User: The target is serine acetyltransferase from Bacteroides: MKFEHYNTRNGSEIDIPIPTSYRDCLELLKSDYFRIFGRVDSLGVIWLKSFRDRALKHLFWLRFASYRGCFYPICKLRHEHYKLKYDCRVHAGSKIGYGLYLGHAMSMCVSIRCIIGNNVNLSQMSNIGTNEGNQAIIGNNVYIGPMTCLIEGVHIGENSLIGAGSIVTKDVYSNSTVVGNPGRVIGENKHPEYIQNRWLIKR

The starting antibody Fv is: VH: QVQLVQSGAEVKKPGASVKVSCKASGYDLMKAATHWVRQAPGQGLEWIGEFIVYQDDANYNEKFKSKATMTVDTSTNTAYMELSSLRSEDTAVYYCASTGNRSTQYFMEYWGQGTLVTVSS VL: DIQMTQSPSSLSASVGDRVTITCSASSSNSYFYWYQQKPGKAPKLLIYDASKRLSGVPSRFSGSGSGTDYTFTISSLQPEDIATYYCQQDSKDPSTFGQGTKVEIK

Structure prediction before any mutation:
Amino acid sequence: MKFEHYNTRNGSEIDIPIPTSYRDCLELLKSDYFRIFGRVDSLGVIWLKSFRDRALKHLFWLRFASYRGCFYPICKLRHEHYKLKYDCRVHAGSKIGYGLYLGHAMSMCVSIRCIIGNNVNLSQMSNIGTNEGNQAIIGNNVYIGPMTCLIEGVHIGENSLIGAGSIVTKDVYSNSTVVGNPGRVIGENKHPEYIQNRWLIKR
Amino acid sequence: QVQLVQSGAEVKKPGASVKVSCKASGYDLMKAATHWVRQAPGQGLEWIGEFIVYQDDANYNEKFKSKATMTVDTSTNTAYMELSSLRSEDTAVYYCASTGNRSTQYFMEYWGQGTLVTVSS
Amino acid sequence: DIQMTQSPSSLSASVGDRVTITCSASSSNSYFYWYQQKPGKAPKLLIYDASKRLSGVPSRFSGSGSGTDYTFTISSLQPEDIATYYCQQDSKDPSTFGQGTKVEIK
């Protein structure tokens, strides 16, 4: 596993795992699976459960398509298929941390240039945009509520909660709750329990 | 409320073994890291190791690698540390500590009350 | 192993005094913690990541520093602050603690 280091403009630090083998892909998939089920199972069990869980099915092929190995063409094809089938545009080419949670895995549009930290929740109908000079960066342990839009390449500080239906146009400091259109900080994050089954990232 | 309750004090002879228990309540030990730390009488703190069950990852301080064995019973939400081939210098208070499984990942926020292990002939 | 050296080994100060404890590491660190331990009790985490106060810790406790040199400060010493204080690094295995600083009231 190779790591890339990123910072949000507000100083949140993010280490993004980059798989260098299919064993690394499986580790990332196990971290996503843990976010859903609160345990780790073998590849075979994870594969069987993916037939009954659309978020897990999408993550399965996303993680294996994130490494350019000998099976890349078929993994990429399967990943593109489920992006279309589920209308869930979260890309294997993006920089994505451990333990991604896809709430209902539907109607999502996340820029491939977006950097997604560790233990992030993306809820249904969420949208994250970027621009040429400004990549969106989502800090570790960020909850992004349903029906949200994060635009203009905003940086979301770690441990923040973006409330349902919010339109976020400006950077968000760590440990904040943001609601409304335009999104405004209304206080600290009072619901850290919304990020369940966190994957511990060893140093 | 998060709580760690350890087993009672033990008196052992040199060469014996001891198994210290640490029962967690208020969180799922399967989803957190558990650390073990010791403190000899009148001395400082020594880190023994950590265990993350769901990652199948036990990491021991090299000093204790042949002495200590960390295990977890997920059905009772209890962590264990077995110390083998006890010597008098192993006399110490042994603590378990945990990260919990909420907002913190790498630090020992929650501590057990400690278990005194006395090794004497 | 990273050696952690605290200074002073003990100190005695009056209620209301500013107390400073330093911790020097044998190599550079990223993850640094401060603990309070009262006699007969388990250590209590006060400061994580060198400068961040754990929830419920009084504002008179603070930490600072980076790299190899770290400082813990009690801005106004209170009678209940009588304890031994430890620094800890968790940047490199094995995690190591300082030898402790005993704080007493004159």
């Amino acid at each position: 596993m190779k790591f890339e280091h990123y910072n949000t403009r507000n100083g949140s630090e993010i280490d993004i795992p980059i798989p260098t083998s299919y064993r690394d892909c499986l580790e990332l998939l196990k971290s996503d699976y843990f976010r859903i089920f609160g345990r780790v199972d073998s590849l075979g069990v994870i594969w069987l459960k993916s037939f009954r869980d659309r978020a897990l099915k999408h993550l399965f092929w996303l993680r294996f398509a994130s490494y350019r190995g000998c099976f890349y063409p078929i993994c990429k094809l399967r990943h593109e298929h489920y992006k279309l089938k589920y209308d869930c545009r979260v890309h294997a080419g993006s920089k994505i941390g451990y333990g991604l949670y896809l709430g209902h895995a539907m109607s999502m549009c996340v820029s491939i240039r977006c950097i997604i930290g560790n233990n992030v929740n993306l809820s249904q109908m969420s949208n994250i945009g970027t621009n040429e000079g400004n990549q969106a960066i989502i800090g570790n342990n960020v909850y992004i509520g349903p029906m949200t839009c994060l635009i203009e390449g905003v940086h979301i500080g770690e441990n923040s909660l973006i409330g349902a239906g919010s339109i976020v146009t400006k950077d968000v400091y760590s440990n904040s709750t943001v609601v409304g259109n335009p999104g405004r900080v209304i206080g600290e994050n009072k619901h850290p329990e919304y990020i369940q089954n966190r994957w511990l990232i060893k140093r | 409320q998060v709580q760690l309750v350890q087993s009672g004090a033990e008196v052992k002879k040199p060469g014996a073994s001891v198994k210290v228990s640490c029962k967690a309540s208020g969180y799922d030990l399967m989803k957190a890291a558990t650390h073990w730390v010791r403190q000899a009488p009148g001395q400082g703190l020594e880190w023994i190791g950590e265990f993350i069950v769901y990652q199948d990852d036990a990491n021991y301080n090299e000093k204790f690698k042949s002495k200590a064995t960390m295990t977890v019973d997920t059905s009772t939400n209890t962590a264990y540390m077995e110390l083998s081939s006890l010597r008098s210098e192993d006399t110490a208070v042994y603590y378990c500590a945990s990260t919990g499984n909420r907002s913190t990942q790498y630090f020992m926020e929650y501590w057990g009350q400690g278990t005194l292990v006395t090794v004497s002939s | 192993d990273i050696q952690m050296t605290q200074s002073p080994s003990s100190l005695s100060a009056s209620v209301g005094d500013r107390v400073t404890i330093t911790c020097s590491a044998s190599s550079s660190n990223s993850y640094f913690y401060w603990y309070q331990q009262k006699p007969g009790k388990a250590p209590k985490l006060l400061i994580y990541d060198a400068s961040k106060r754990l929830s419920g810790v009084p504002s008179r406790f603070s930490g600072s520093g980076s790299g190899t040199d770290y400082t813990f400060t009690i801005s106004s010493l209170q009678p209940e602050d009588i304890a031994t204080y430890y620094c800890q690094q968790d940047s490199k295995d094995p995690s190591t603690f300082g030898q402790g600083t005993k704080v007493e009231i004159k």

Expert: All structures and binding effects here are computed, and only experiments could confirm them.

User: Numbering sequentially along each chain, with H: and L: for the antibody and no prefix for the target, would H:Y54F/H:T104D bind less well than the starting design?

Expert: Yes, it is predicted to bind far less well. H:Tyr54 in CDR-H2 rests against Phe34, Trp199 and Leu200 and hydrogen-bonds to the backbone of Arg198 and Leu200. Phenylalanine keeps the ring but lacks the hydroxyl, while H:Asp104 adds charge at a CDR-H3 position that had no stable contact. The mutant cannot be placed reliably, so the cause is unclear, and the starting design remains the incumbent.

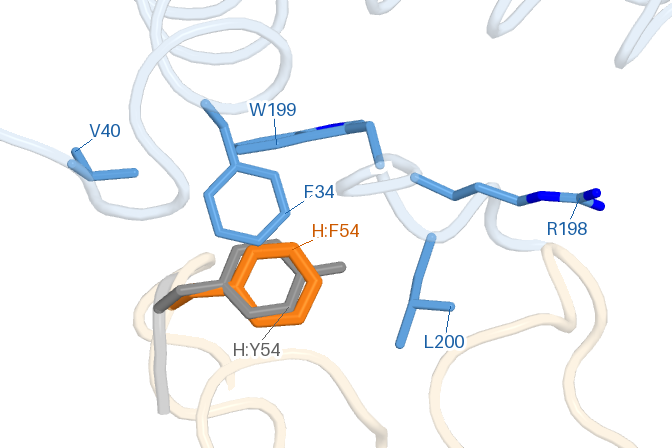
H:Y54F near Phe34, Trp199 and Leu200, with the old side chain gray, the new one orange and target residues blue. Throughout, dashed lines are the polar contacts of just the one model drawn; the discussion ignores those that don't recur across predictions.

User: Is the interaction likely to be reinforced by H:K31Y/H:I52W/H:Y106W/L:Y31T?

Expert: No, it is predicted to be severely undermined. In the incumbent, H:Lys31 lies against Phe34 and Gly38 and hydrogen-bonds to Asn197, H:Ile52 meets Leu200 and Lys202, and H:Tyr106 and L:Tyr31 contact Arg203. The bulkier heavy-chain residues may crowd the site, but no dependable structure emerges to check this.

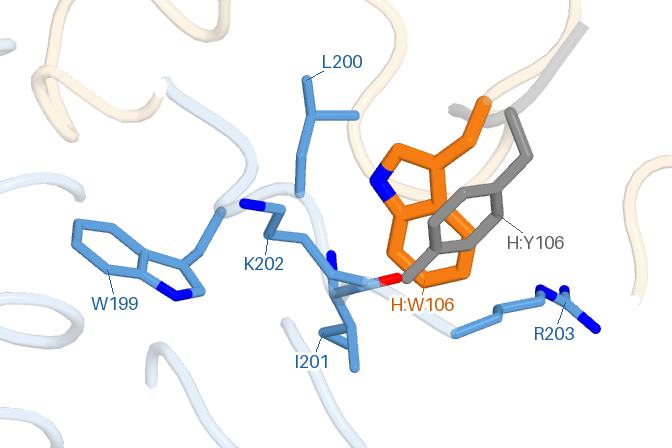
H:Y106W beside the stretch from Trp199 to Arg203, with the mutant overlaid on the incumbent's pose.

User: Where does H:Y54W/H:R102T/H:S103E/H:Y106F land relative to the incumbent?

Expert: Far below it in the predictions, with no clear binding mode. Tryptophan cannot reproduce the hydroxyl of H:Tyr54. In CDR-H3, the mutations replace H:Arg102, which has a backbone hydrogen bond with Arg198, H:Ser103, which grazes Pro192 and Arg198, and H:Tyr106 beside Arg203. Their effects cannot be separated.

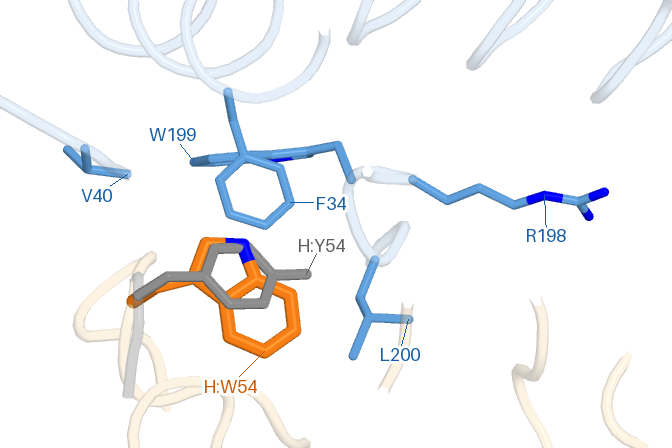
H:Y54W with Phe34, Arg198, Trp199 and Leu200.

User: Would H:S103L/H:Y106L/L:Y31D bind less well than the incumbent?

Expert: Yes, its computed binding is much worse. Leucine enlarges H:Ser103 near Pro192, and the tyrosines against Arg203 disappear. Aromatic rings suit arginine's flat, charged end, so losing them may matter, although the mutant's placement is uncertain.

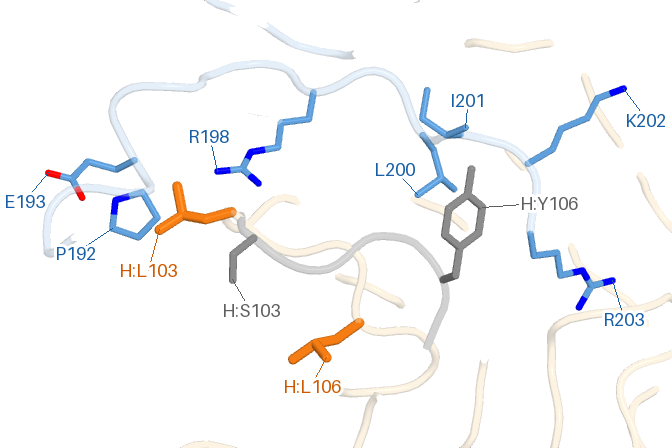
H:S103L/H:Y106L with Pro192, Arg198, Leu200 and Arg203.

User: Is H:I52T/H:R102M/H:S103E likely to strengthen the interaction?

Expert: No, it is expected to weaken it greatly. Threonine offers Leu200 and Lys202 less hydrocarbon surface than H:Ile52, and CDR-H3 becomes more negative near Pro192 and Arg198. Either change could hurt, but the model gives no trustworthy pose to judge from.

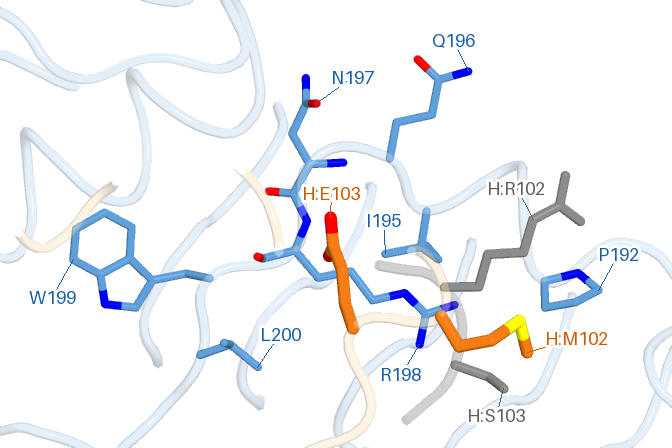
H:R102M/H:S103E near Pro192, Asn197 and Arg198, with the mutant superimposed on the incumbent's pose.

User: Where does H:D57I/H:N101E/H:T104D stand against the incumbent?

Expert: Above it in the predictions, so it becomes the incumbent. Where H:Thr104 had no lasting contact, H:Asp104 hydrogen-bonds to Asn141 and pairs its backbone with that of Ile201. H:Glu101 now brushes Arg198. H:Ile57 gives up the aspartate's salt bridge to Lys202 but still leans on that residue, and H:Tyr106 leaves Arg203. The new hydrogen bonds plausibly outweigh these losses, though no mutation is isolated.

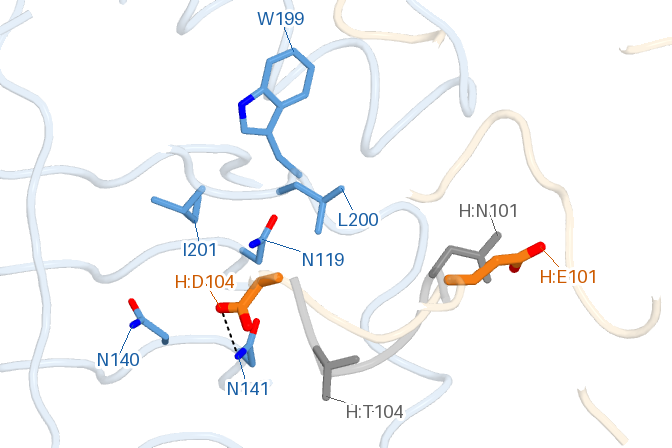
H:N101E/H:T104D near Asn141, Leu200 and Ile201, with the old binder overlaid on the new pose.

User: Would H:Y54H/H:Q55I/H:D104A bind less well than this incumbent?

Expert: Yes, far less well by prediction, and its pose is unresolved. Histidine offers Phe34, Trp199 and Leu200 a smaller, more polar ring. H:Gln55 lies on Trp199 and hydrogen-bonds to the Leu200 backbone, while H:Asp104 bonds to Asn141. Isoleucine and alanine side chains cannot make such bonds, which may contribute.

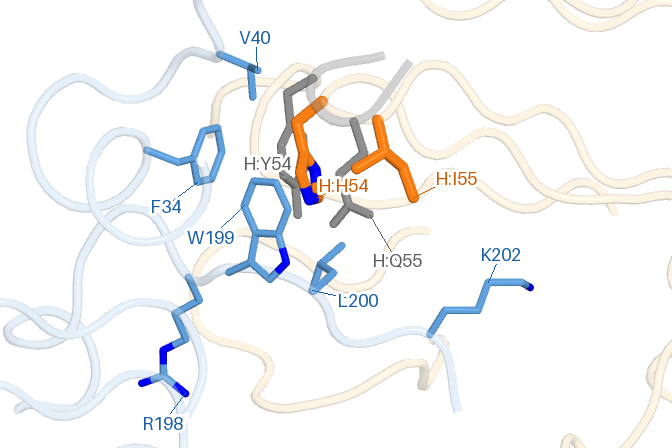
H:Y54H/H:Q55I with Phe34, Trp199, Leu200 and Lys202.

User: Is binding likely to be reinforced by H:Y54D/H:E101W?

Expert: No, it is predicted to suffer badly. Aspartate puts a charge where H:Tyr54 covers the hydrophobic Phe34, Trp199 and Leu200, and tryptophan adds bulk where H:Glu101 only skims Arg198. Burying a charge is generally costly, but without a reliable complex that explanation remains an inference.

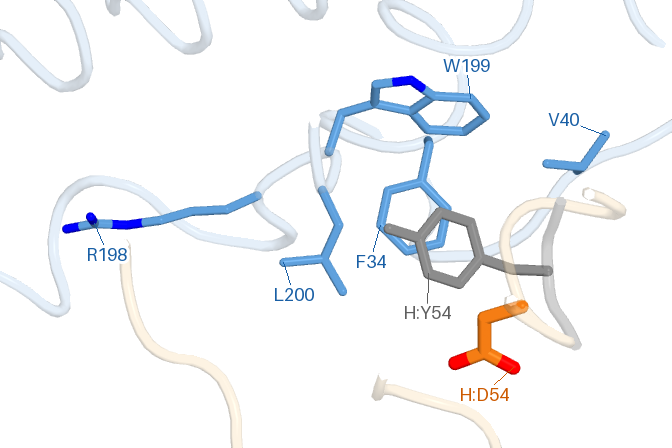
H:Y54D beside Phe34, Val40, Trp199 and Leu200.

User: Where does H:K31N/H:A33K/H:Y106K land?

Expert: Far below the incumbent, as modelled, with no settled pose. Asparagine shortens H:Lys31, which reaches Phe34, Gly38 and Asn197. Lysines replace H:Ala33, at the edge of Leu200, and H:Tyr106, which in this incumbent lies along Leu200, Ile201 and Lys202. Lost reach or added charge around Leu200 could be responsible.

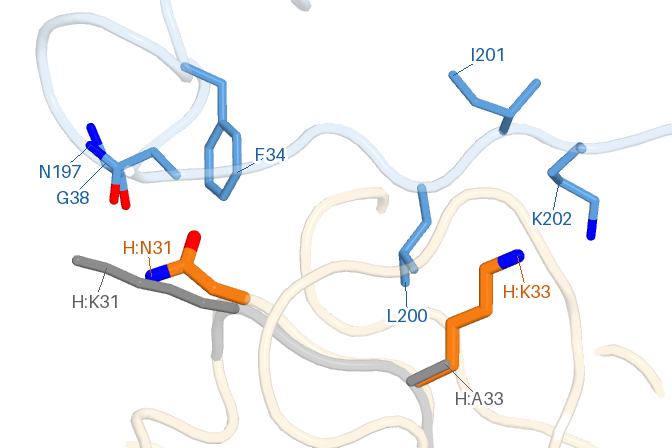
H:K31N/H:A33K near Phe34, Asn197 and Leu200, with the mutant placed on the incumbent's pose.

User: Would H:Q55L/H:Y106E bind less well than the incumbent?

Expert: Yes, much weaker binding is predicted. Leucine lacks the amide that H:Gln55 offers the Leu200 backbone, and glutamate replaces a ring with a charge beside Leu200 and Ile201. Both look like polarity mismatches, though the new contacts cannot be established.

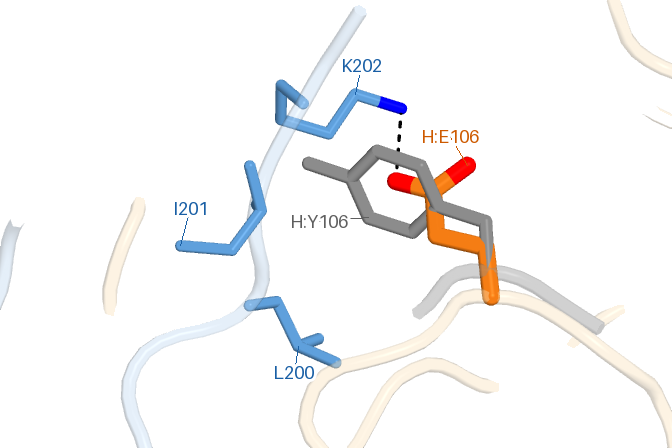
H:Y106E with Leu200, Ile201 and Lys202.

User: Is the interaction likely to be reinforced by H:Y54F/H:T99N/H:Q105K/H:Y106T?

Expert: Yes, it is predicted to be stronger, and this mutant takes over as incumbent. H:Phe54 stays against Phe34, Trp199 and Leu200 without the tyrosine's hydrogen bonds. H:Thr106 keeps only the Leu200 packing, H:Asn99 touches Leu200 more lightly than threonine did, and H:Lys105 grazes Ile201 as well as Leu200. H:Gln55 gains packing against Leu200, but overall the contacts do not explain the improvement.

H:Phe54 and H:Asp104 are now together, the very pair that fares so poorly in the first mutant. Their effect apparently depends on the surrounding residues.

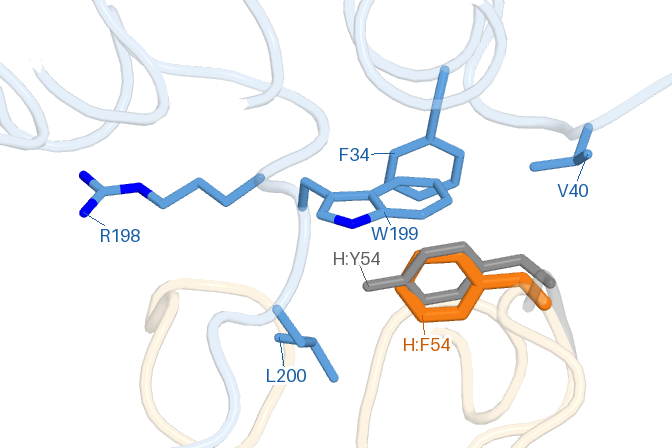
H:Y54F with Phe34, Arg198, Trp199 and Leu200.

User: Where does H:E50Y/H:I52D/H:N59M rank against the new incumbent?

Expert: Far below it, by computation. Tyrosine removes the charge behind the salt bridge from H:Glu50 to Lys202, and aspartate replaces the hydrophobic H:Ile52 against Leu200. H:Asn59 has only marginal contact with Lys202, so the other mutations are likelier causes, although no convincing pose is found.

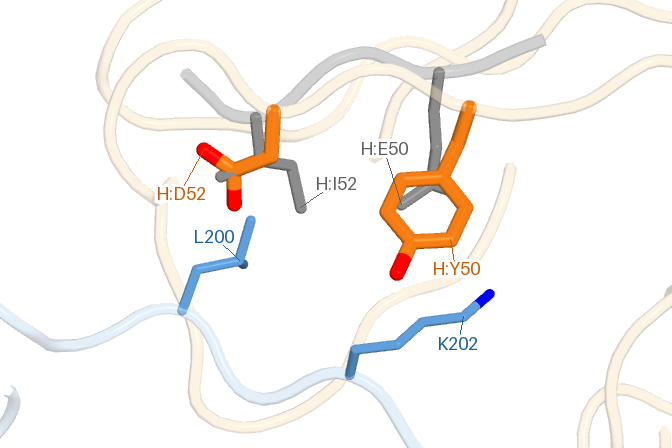
H:E50Y/H:I52D beside Leu200 and Lys202.

User: Would H:A32V/L:N29D bind less well than the incumbent?

Expert: No, it is predicted to bind better, and both mutations are kept. H:Val32 in CDR-H1 just brushes Leu200, as alanine did, and neither L:Asn29 nor L:Asp29 in CDR-L1 holds a contact with the target. The contacts leave the gain unexplained; loop shape or longer-range electrostatics might play a part.

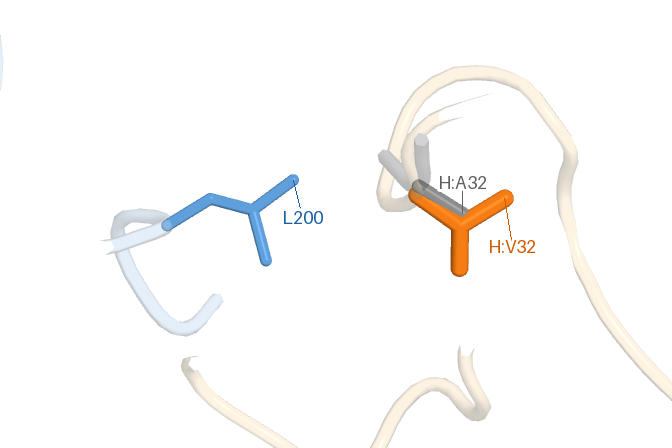
H:A32V next to Leu200.

User: Is H:M30D/H:Q55K/H:N99I/H:E101Q likely to strengthen the interaction?

Expert: No, the modelled interaction is much weaker. H:Lys55 preserves the glutamine's packing against Trp199 and its hydrogen bond to the Leu200 backbone. What vanishes is light contact: H:Met30 with Phe34, H:Asn99 with Leu200 and H:Glu101 with Arg198. These small losses do not readily account for so large a drop.

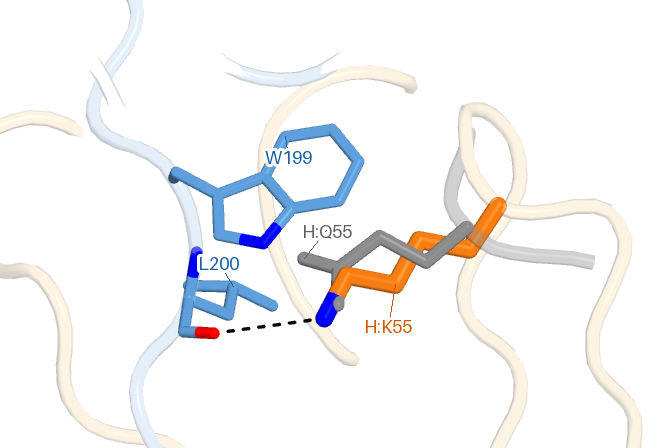
H:Q55K with Trp199 and Leu200.

User: Where does H:I52F/H:F54Y land relative to the incumbent?

Expert: Far below it in the predictions. Yet H:Phe52 still meets Leu200, H:Tyr54 adds contact with Val40 and a hydrogen bond to the Leu200 backbone, and L:Asp93 gains a salt bridge to Lys202. Extra contacts evidently need not improve a design. Since earlier incumbents carry H:Tyr54, strain from the larger H:Phe52 is a possibility, but it is not tested alone.

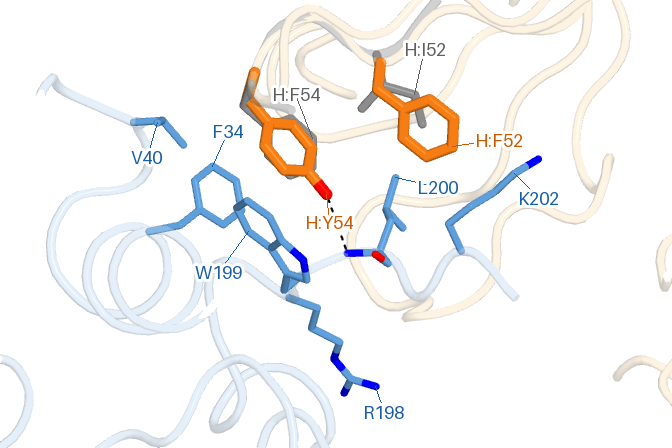
H:I52F/H:F54Y with Phe34, Val40, Leu200 and Lys202.

User: Which design is best overall?

Expert: The one carrying H:A32V/H:Y54F/H:D57I/H:T99N/H:N101E/H:T104D/H:Q105K/H:Y106T/L:N29D. It is predicted to bind far better than the start, with a confidently modelled interface.

Its sequence is: VH: QVQLVQSGAEVKKPGASVKVSCKASGYDLMKVATHWVRQAPGQGLEWIGEFIVFQDIANYNEKFKSKATMTVDTSTNTAYMELSSLRSEDTAVYYCASNGERSDKTFMEYWGQGTLVTVSS VL: DIQMTQSPSSLSASVGDRVTITCSASSSDSYFYWYQQKPGKAPKLLIYDASKRLSGVPSRFSGSGSGTDYTFTISSLQPEDIATYYCQQDSKDPSTFGQGTKVEIK

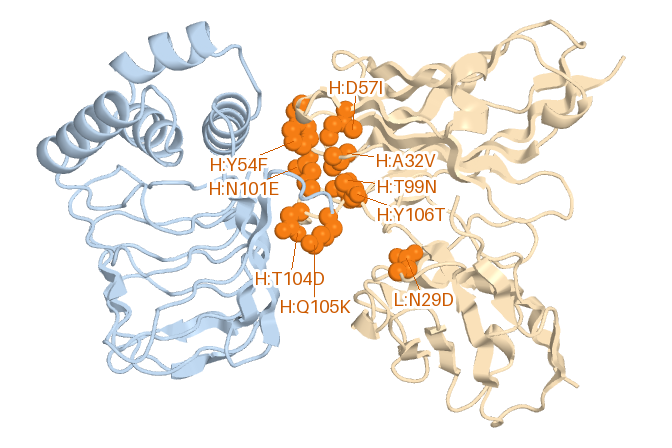
The whole final complex, with the target pale blue, the binder pale orange and side chains that differ from the start as orange spheres.

User: What does this target want from a binder?

Expert: The predictions favor gripping the loop from Asn197 to Arg203, together with Phe34 on a helix. At the center, they favor uncharged packing around Leu200: aliphatic H:Ile52, compact H:Thr106 and the aromatic ring of H:Phe54, which also covers Phe34 and Trp199.

Around that core they favor polar partners. H:Lys31 hydrogen-bonds to Asn197, H:Gln55 to the Leu200 backbone, and H:Asp104 to Asn141 and, through its own backbone, Ile201. H:Arg102 rests on Pro192 and has a backbone hydrogen bond with Arg198. Acidic residues meet the basic end of the loop, H:Glu50 pairing with Lys202 and L:Asp90 with Arg203, which also lies against L:Tyr31.

They disfavor mutants that put a charge in place of H:Ile52, H:Phe54 or H:Thr106, change the size of H:Ile52, or make H:Gln55 hydrophobic. Every mutant combines several mutations, so these preferences are inferences, and each substitution is best judged in the design that will carry it.